The target is a metal-sulfur cluster assembly factor from Pseudomonadota.

Target sequence: MSEAARPDESVVWNALRTVYDPEVGENIVDLGLVYRLETRPGAVDLDITMTTPACPAAGSIAAEAEAAVRSACAPGTEVHVEVVFDPPWTPERMSEEVKQRFGW

Starting nanobody, numbered sequentially along the chain: EVQLVESGGGVVQPGGSLRLSCAASGFTSSSLLMYWYRQAAGIERELIASIMRGYGSRYVDSVKGRFTISRDNSENTMYLQMNSLRAEDTGLYYCAKPDTSGGSYTRPGGLDNLVWGQGTLVTVSS

Modelled complex:
Amino acid sequence: MSEAARPDESVVWNALRTVYDPEVGENIVDLGLVYRLETRPGAVDLDITMTTPACPAAGSIAAEAEAAVRSACAPGTEVHVEVVFDPPWTPERMSEEVKQRFGW
Amino acid sequence: EVQLVESGGGVVQPGGSLRLSCAASGFTSSSLLMYWYRQAAGIERELIASIMRGYGSRYVDSVKGRFTISRDNSENTMYLQMNSLRAEDTGLYYCAKPDTSGGSYTRPGGLDNLVWGQGTLVTVSS
Repeated sequence: MSEAARPDESVVWNALRTVYDPEVGENIVDLGLVYRLETRPGAVDLDITMTTPACPAAGSIAAEAEAAVRSACAPGTEVHVEVVFDPPWTPERMSEEVKQRFGW
Repeated sequence: EVQLVESGGGVVQPGGSLRLSCAASGFTSSSLLMYWYRQAAGIERELIASIMRGYGSRYVDSVKGRFTISRDNSENTMYLQMNSLRAEDTGLYYCAKPDTSGGSYTRPGGLDNLVWGQGTLVTVSS
């Protein structure tokens, strides 16, 4: 049986930085939308949130995050993305660079 | 295509007040972030206020306590209430929002891709 590799967390983070919230125009990592990133042999588990509970793009952002991570990892890697809303997102979760650029 | 139109500029004496409006057209939902910028002659545009839907507003120190940004999501309109105006507040005032046309999940928009209005002139006579 082939041995399942544990995905490299830095590769997963970099893949997630290529995923943007189209309503804000910034990547989901710098917006602080990634609440949980865990790797296991052959799998990645993600909890992501949205800037608002009523975000119409929530499903699309989750699908893009899954695709980006799957594309960056070994073939056959399981990628599980859960959209969560607790705790509620706040602008303080944005990176300092993004906060400065938005005047926050 | 989104268009922003500012109005409400004019001539006012120091200590006076003005209320600027920014009407948005061309889409049905409001952006998370909207901004007011101003530009005095010979100077680059400066961000003076921002508002984030559901999370409040921020101001640069030079206008804090005198200017209030607000928005009416049902009318797609943003406002800037300017009180205690000073000569240094003279300039062209712009509203702006991130360009979110095209709905790209794979390229940046943000501050490098803003949609701007034409500007409305505010003159505070000295």

All structures and outcomes here are computed predictions, untested by experiment.

## Step 1: G103Y

G103Y is a predicted gain for binding and enters the baseline. The CDR3 glycine only grazes target P22, whereas tyrosine lies along target loop residues P22, E23, V24 and G25. Covering this loop with a ring probably outweighs the weakened contact between binder L32 and target V24.

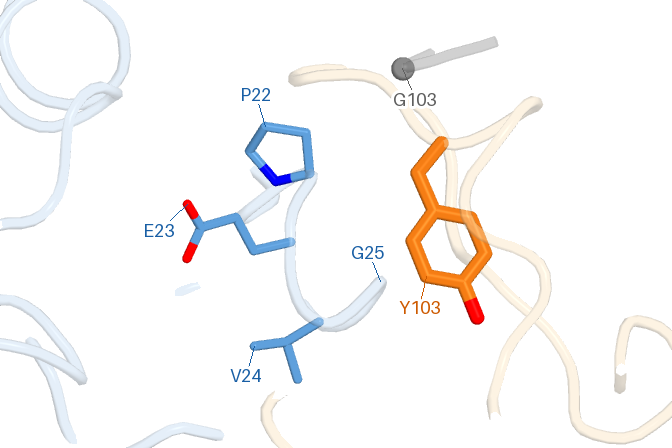
G103Y near target P22–G25 (blue), with the old residue (gray) overlaid on the new pose and the new side chain in orange. The close-ups each come from a single predicted structure, whose polar contacts are dashed; the text goes by what most predictions agree on, which may be fewer bonds.

## Step 2: R58K

Following R58K, the complex shows unchanged predicted binding, and the baseline stays. This CDR2 position keeps its contact with target W104 but loses a salt bridge to target E92, which suggests that the bridge contributes little.

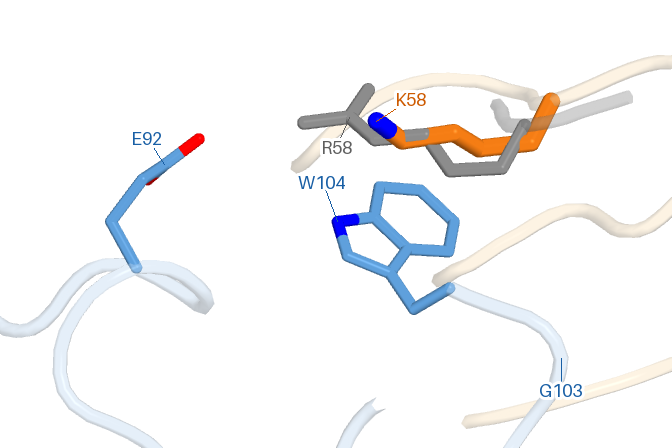
R58K with target E92, G103 and W104.

## Step 3: L32F

If we introduce L32F, we see tighter predicted binding, and the mutation is kept. The CDR1 leucine scarcely reaches target V24 and T51. Phenylalanine rests against both and extends to target W89, plausibly filling a largely nonpolar gap. Binder R53 also gains a salt bridge to target E23, while binder M52 leaves W89.

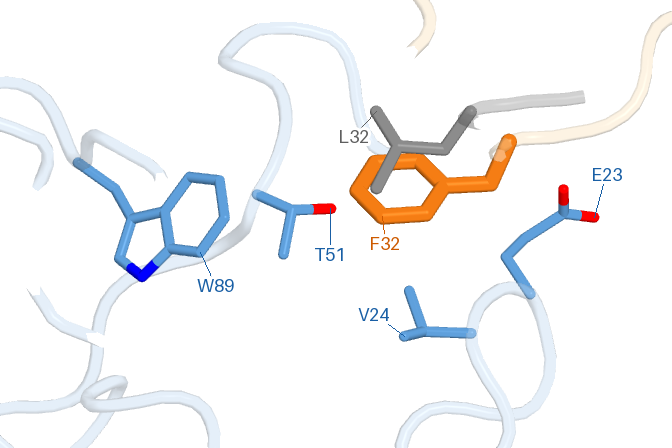
L32F with target E23, V24, T51 and W89.

## Step 4: Y55R

Y55R is a predicted loss for binding and is discarded. The CDR2 tyrosine hydrogen-bonds to the backbone of target T51 and W89 and leans against W89 and P91. Arginine retains only P91, so its flexible, charged chain seems a poor substitute for the ring.

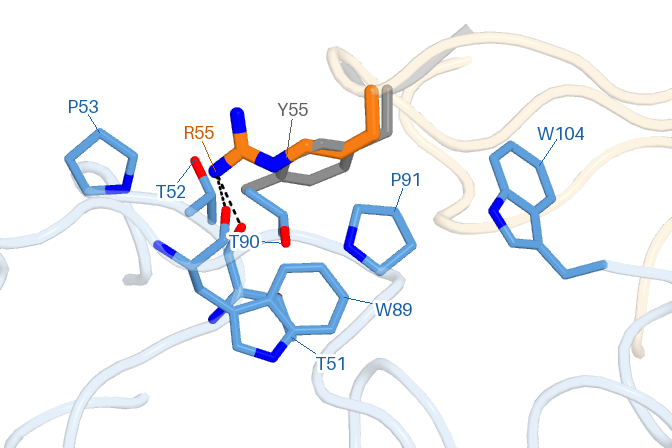
Y55R with target T51, W89, P91 and their neighbors.

## Step 5: G56W

Following G56W, the complex shows improved predicted binding and becomes the baseline. Where the CDR2 glycine only brushes target W104, tryptophan spans target W89, T90, P91 and W104. Binder F32, L33 and M52 also gain contacts with the target's aromatic residues. This broader packing apparently compensates for binder Y55 losing its hydrogen bonds and its W89 contact.

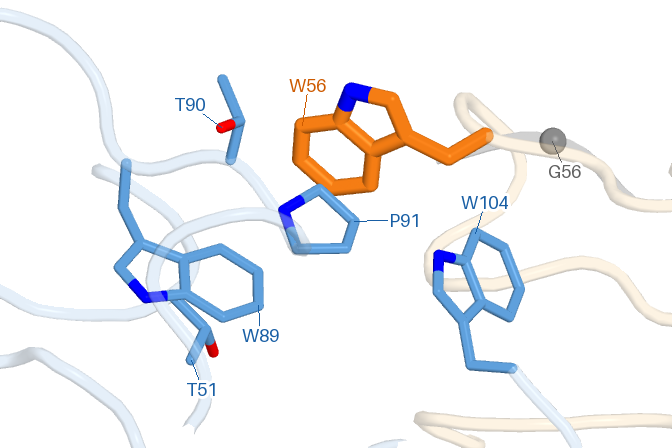
G56W with target T51, W89–P91 and W104.

## Step 6: G109A

With G109A introduced, predicted binding holds steady, and the baseline keeps glycine. The backbone hydrogen bond between this CDR3 position and target G25 gives way to a marginal contact, at no evident cost.

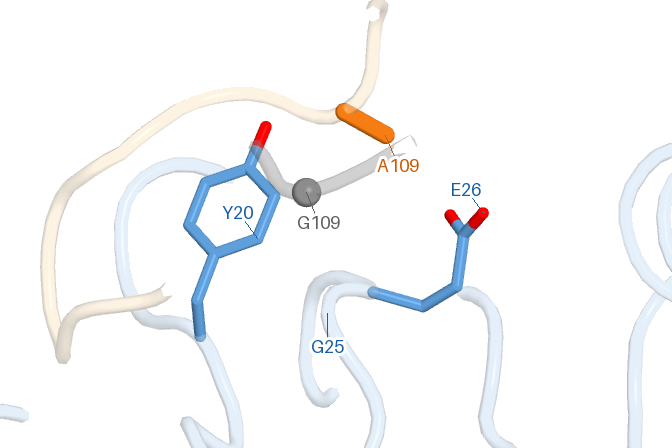
G109A with target Y20, G25 and E26.

## Step 7: R58K

R58K on the current baseline is predicted to be binding-neutral and is not retained. Arginine and lysine both lie against target W104 and hydrogen-bond to its backbone, so these long, basic side chains appear interchangeable.

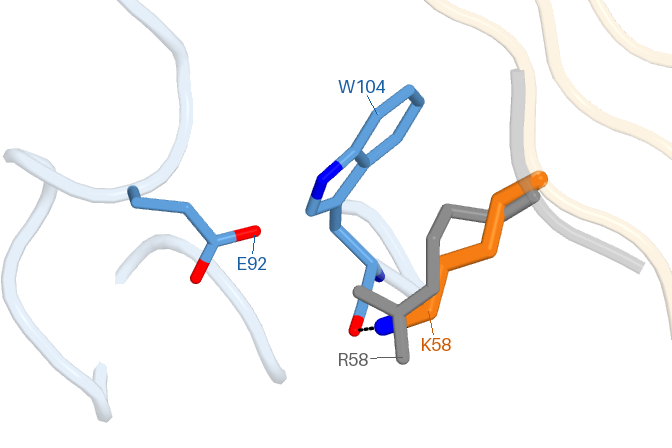
R58K with target E92 and W104.

## Step 8: S50I, R53N, S57L

Following S50I, R53N and S57L in CDR2, modelled binding is unchanged, as is the baseline. Binder I50 adds contact with target G103, while L57, like the serine, hardly meets target W104. Binder N53 hydrogen-bonds to the backbone of target T51 but gives up the E23 salt bridge and T52 contact. Gains and losses may cancel, or each may be small.

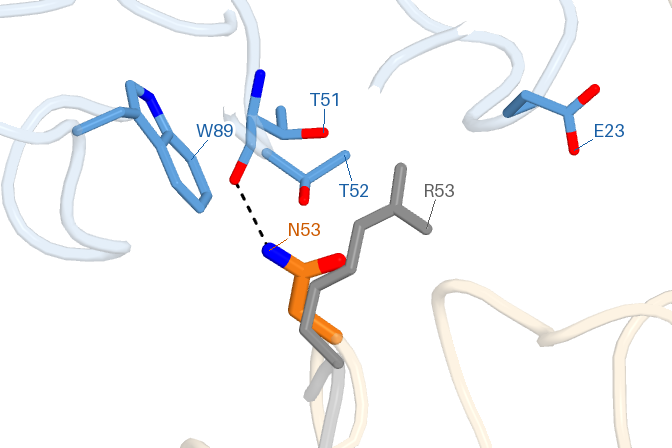
R53N with target E23, T51, T52 and W89.

## Step 9: W56V

If we introduce W56V, predicted binding stays level, and tryptophan remains in the baseline. Valine keeps only a glancing contact with target W104, and binder Y35 loses target F102. Binder Y55, however, takes up target T90 and P91, and binder M52 reaches F102, which may compensate.

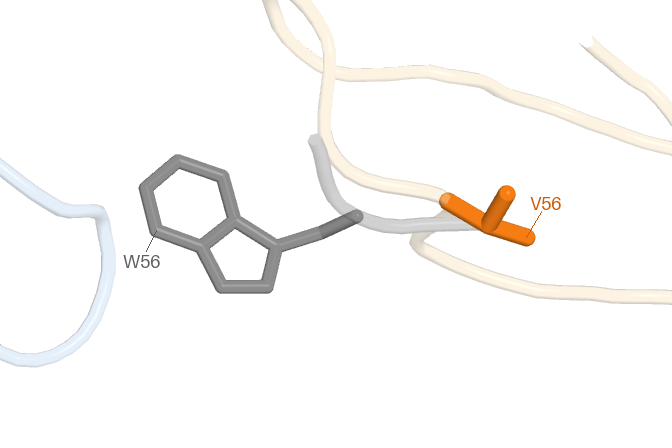
W56V, with the old binder overlaid on the new pose and no target residue close enough to draw.

## Step 10: F32L, R58K, T106S

The combination of F32L, R58K and T106S is a predicted loss and is dropped. Binder L32 keeps target V24 but no longer reaches T51, W89 or F102. Binder K58 preserves the arginine's contacts, and CDR3 position 106 stays peripheral. Step 3 points to the missing ring as the likely cause, although T106S is not tested alone.

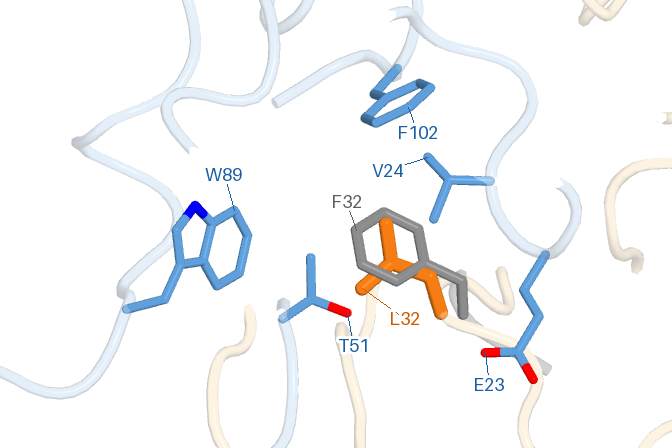
F32L with target E23, V24, T51, W89 and F102.

## Step 11: W56M

Following W56M, the complex shows severely impaired predicted binding, so the baseline stands. Methionine still meets target P91 and W104 but loses W89 and T90. Lost packing alone cannot explain this, since valine loses more. One possible difference is that binder Y55 makes no compensating contacts here.

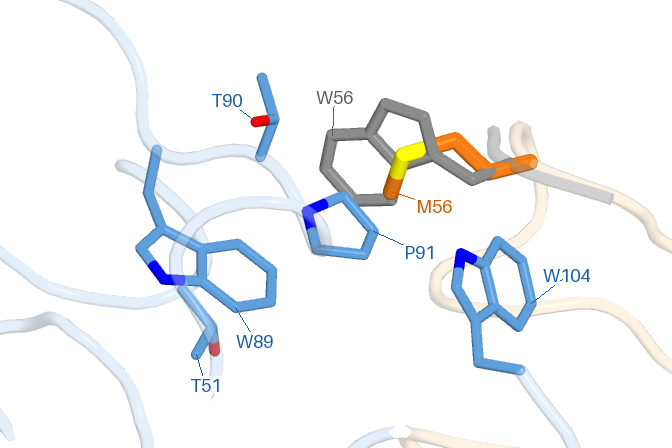
W56M with target T51, W89–P91 and W104.

## Step 12: W56H

Introducing W56H gives looser predicted binding, and the mutation is set aside. The smaller, more polar ring holds target T90, P91 and W104 but misses W89, and binder L33 loses W104. Again, no neighbor makes up the shortfall.

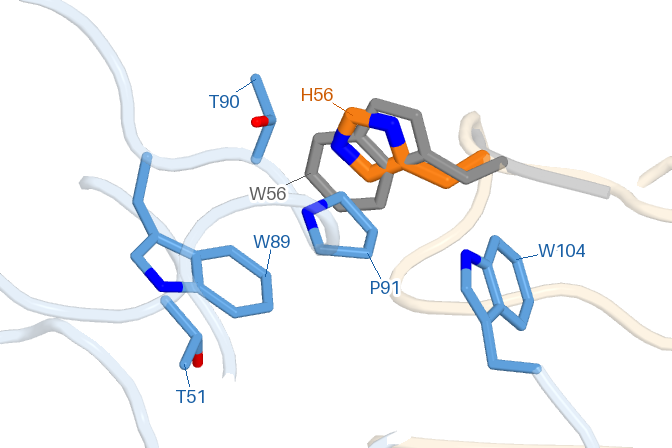
W56H with target T51, W89–P91 and W104.

## Step 13: S30D, L33I, R58K

Together, S30D, L33I and R58K are a predicted gain, and all enter the baseline. In CDR1, D30 loses the serine's hydrogen bond to target E23, while I33 meets target F102 and W104 as leucine does. Binder K58 keeps the W104 interactions, and binder Y103 loses E23. These contacts do not explain the gain, and no single mutation can be credited.

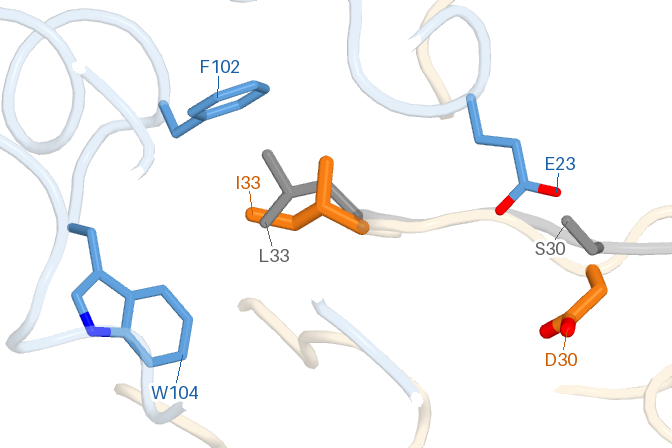
L33I and S30D with target E23, F102 and W104.

## Step 14: F32Y

Following F32Y, computed binding is greatly impaired, and phenylalanine stays. Tyrosine contacts target E23, V24 and F102 and hydrogen-bonds to the V24 backbone, but leaves T51 and W89. Accommodating the hydroxyl probably displaces the ring from its nonpolar seat, a cost the new bond does not repay.

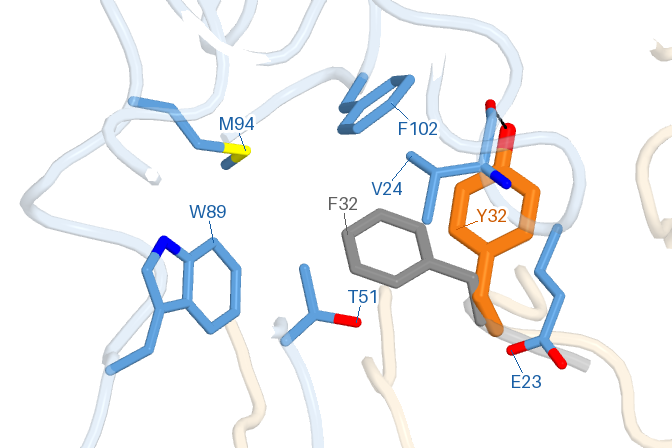
F32Y with target E23, V24, T51, W89, M94 and F102.

## Step 15: S50V, W56I, L111N

If we introduce S50V, W56I and L111N, we see far looser predicted binding, and none is kept. Binder V50 still meets target W104, but I56 loses target W89 and T90. In CDR3, polar N111 gives up the leucine's contacts with target helix residues R101 and F102. Reduced hydrophobic coverage at either site could be responsible.

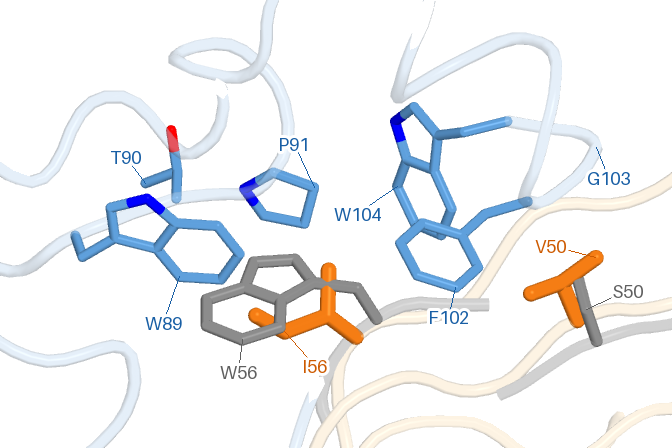
W56I and S50V with target W89–P91 and F102–W104.

## Step 16: K58G, Y103D, Y105F

The set K58G, Y103D and Y105F is a large predicted loss and is rejected. None of the new residues holds a stable contact. Binder position 58 releases target W104, and position 103 releases target P22, V24 and G25. Binder position 105 loses its backbone hydrogen bond to target Y20 and its packing against P22 and helix residues A57, S60, I61 and E64.

Binder P108 and G109 also detach, suggesting that much of CDR3 lifts away. Repulsion between the aspartate and target E23 could contribute, but the effects cannot be separated.

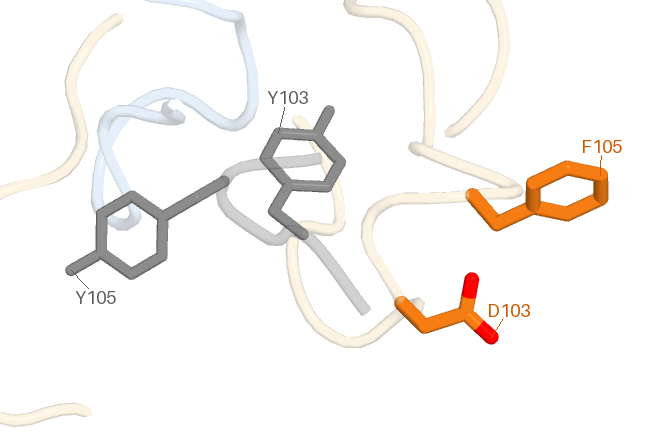
Y105F and Y103D, with the old binder overlaid on the new pose and no target residue close enough to draw.

## Step 17: K58P, R107I, P108L

Following K58P, R107I and P108L, predicted binding is strongly impaired, and the baseline stands. Binder P58 cannot donate the hydrogen bond to target W104. In CDR3, I107 loses a faint contact with target Y20, and L108 moves from Y20 to target E26. Binder M52 and W56 both lose target W89. Because proline restricts the backbone, adding one and removing another may reshape both loops.

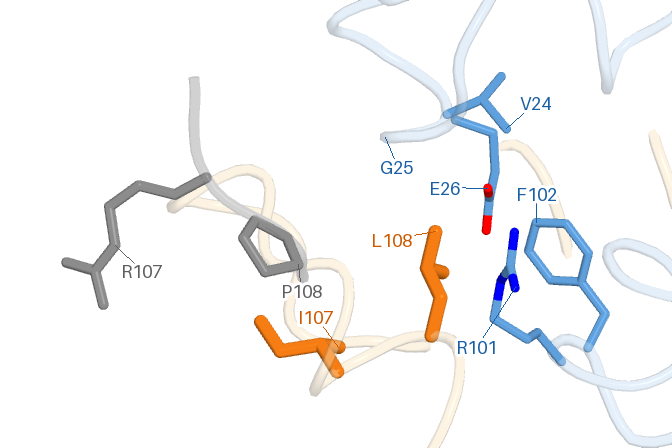
P108L and R107I near target V24–E26, R101 and F102, with the old binder overlaid on the new pose.

## Step 18: W56G, P98V, L111P

Introducing W56G, P98V and L111P loosens predicted binding, and none is carried forward. Binder G56 merely skims target W104, P111 loses target R101 and F102, and CDR3 position 98 makes no lasting contact either way. Binder Y55 recovers its hydrogen bonds to the target backbone but, consistent with step 5, these do not seem to replace the lost packing.

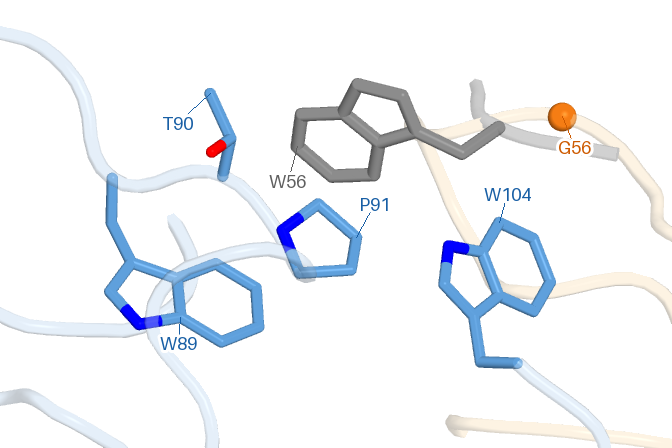
W56G with target W89–P91 and W104.

## Step 19: M52V

M52V is predicted to be binding-neutral, and methionine stays. The shorter CDR2 side chain keeps target W89, P91 and W104 but loses M94, so that extra reach appears dispensable.

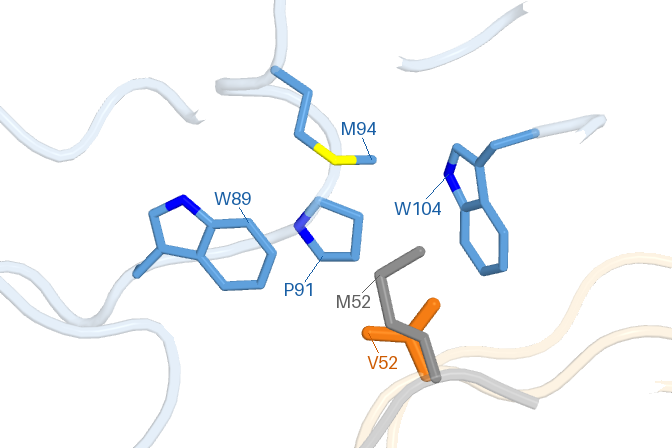
M52V with target W89, P91, M94 and W104.

## Final design

The best design is the baseline from step 13, carrying S30D, L32F, L33I, G56W, R58K and G103Y. It is predicted to bind far better than the starting nanobody, with a confidently modelled interface.

Final sequence: EVQLVESGGGVVQPGGSLRLSCAASGFTSDSFIMYWYRQAAGIERELIASIMRGYWSKYVDSVKGRFTISRDNSENTMYLQMNSLRAEDTGLYYCAKPDTSGYSYTRPGGLDNLVWGQGTLVTVSS

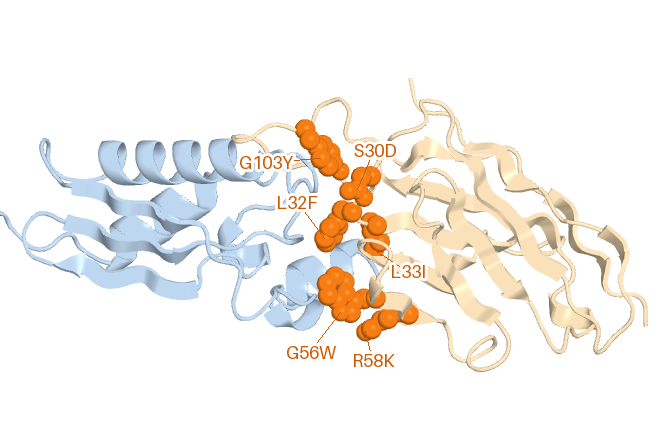
The final complex, with the target pale blue, the binder pale orange and side chains that differ from the start as orange spheres.

## What the predictions favor

The predictions favor broad hydrophobic coverage of target W89, P91, F102 and W104. Phenylalanine at binder position 32 and tryptophan at 56 each give a gain alone, and binder I33, Y35, L111 and methionine or valine at 52 complete this surface. In CDR3, tyrosine is favored at 103, over the target P22–G25 loop. Binder Y105 links target Y20 to the helix around I61, although neither it nor L111 is tested alone.

Individual polar contacts appear less decisive: binder position 58 accepts arginine or lysine, and the backbone bond at 109 is expendable. The predictions disfavor leucine or tyrosine at 32, arginine at 55, and glycine, methionine or histidine at 56, where valine is nevertheless tolerated. They also disfavor combined mutations that strip CDR3 of its ring and nonpolar contacts.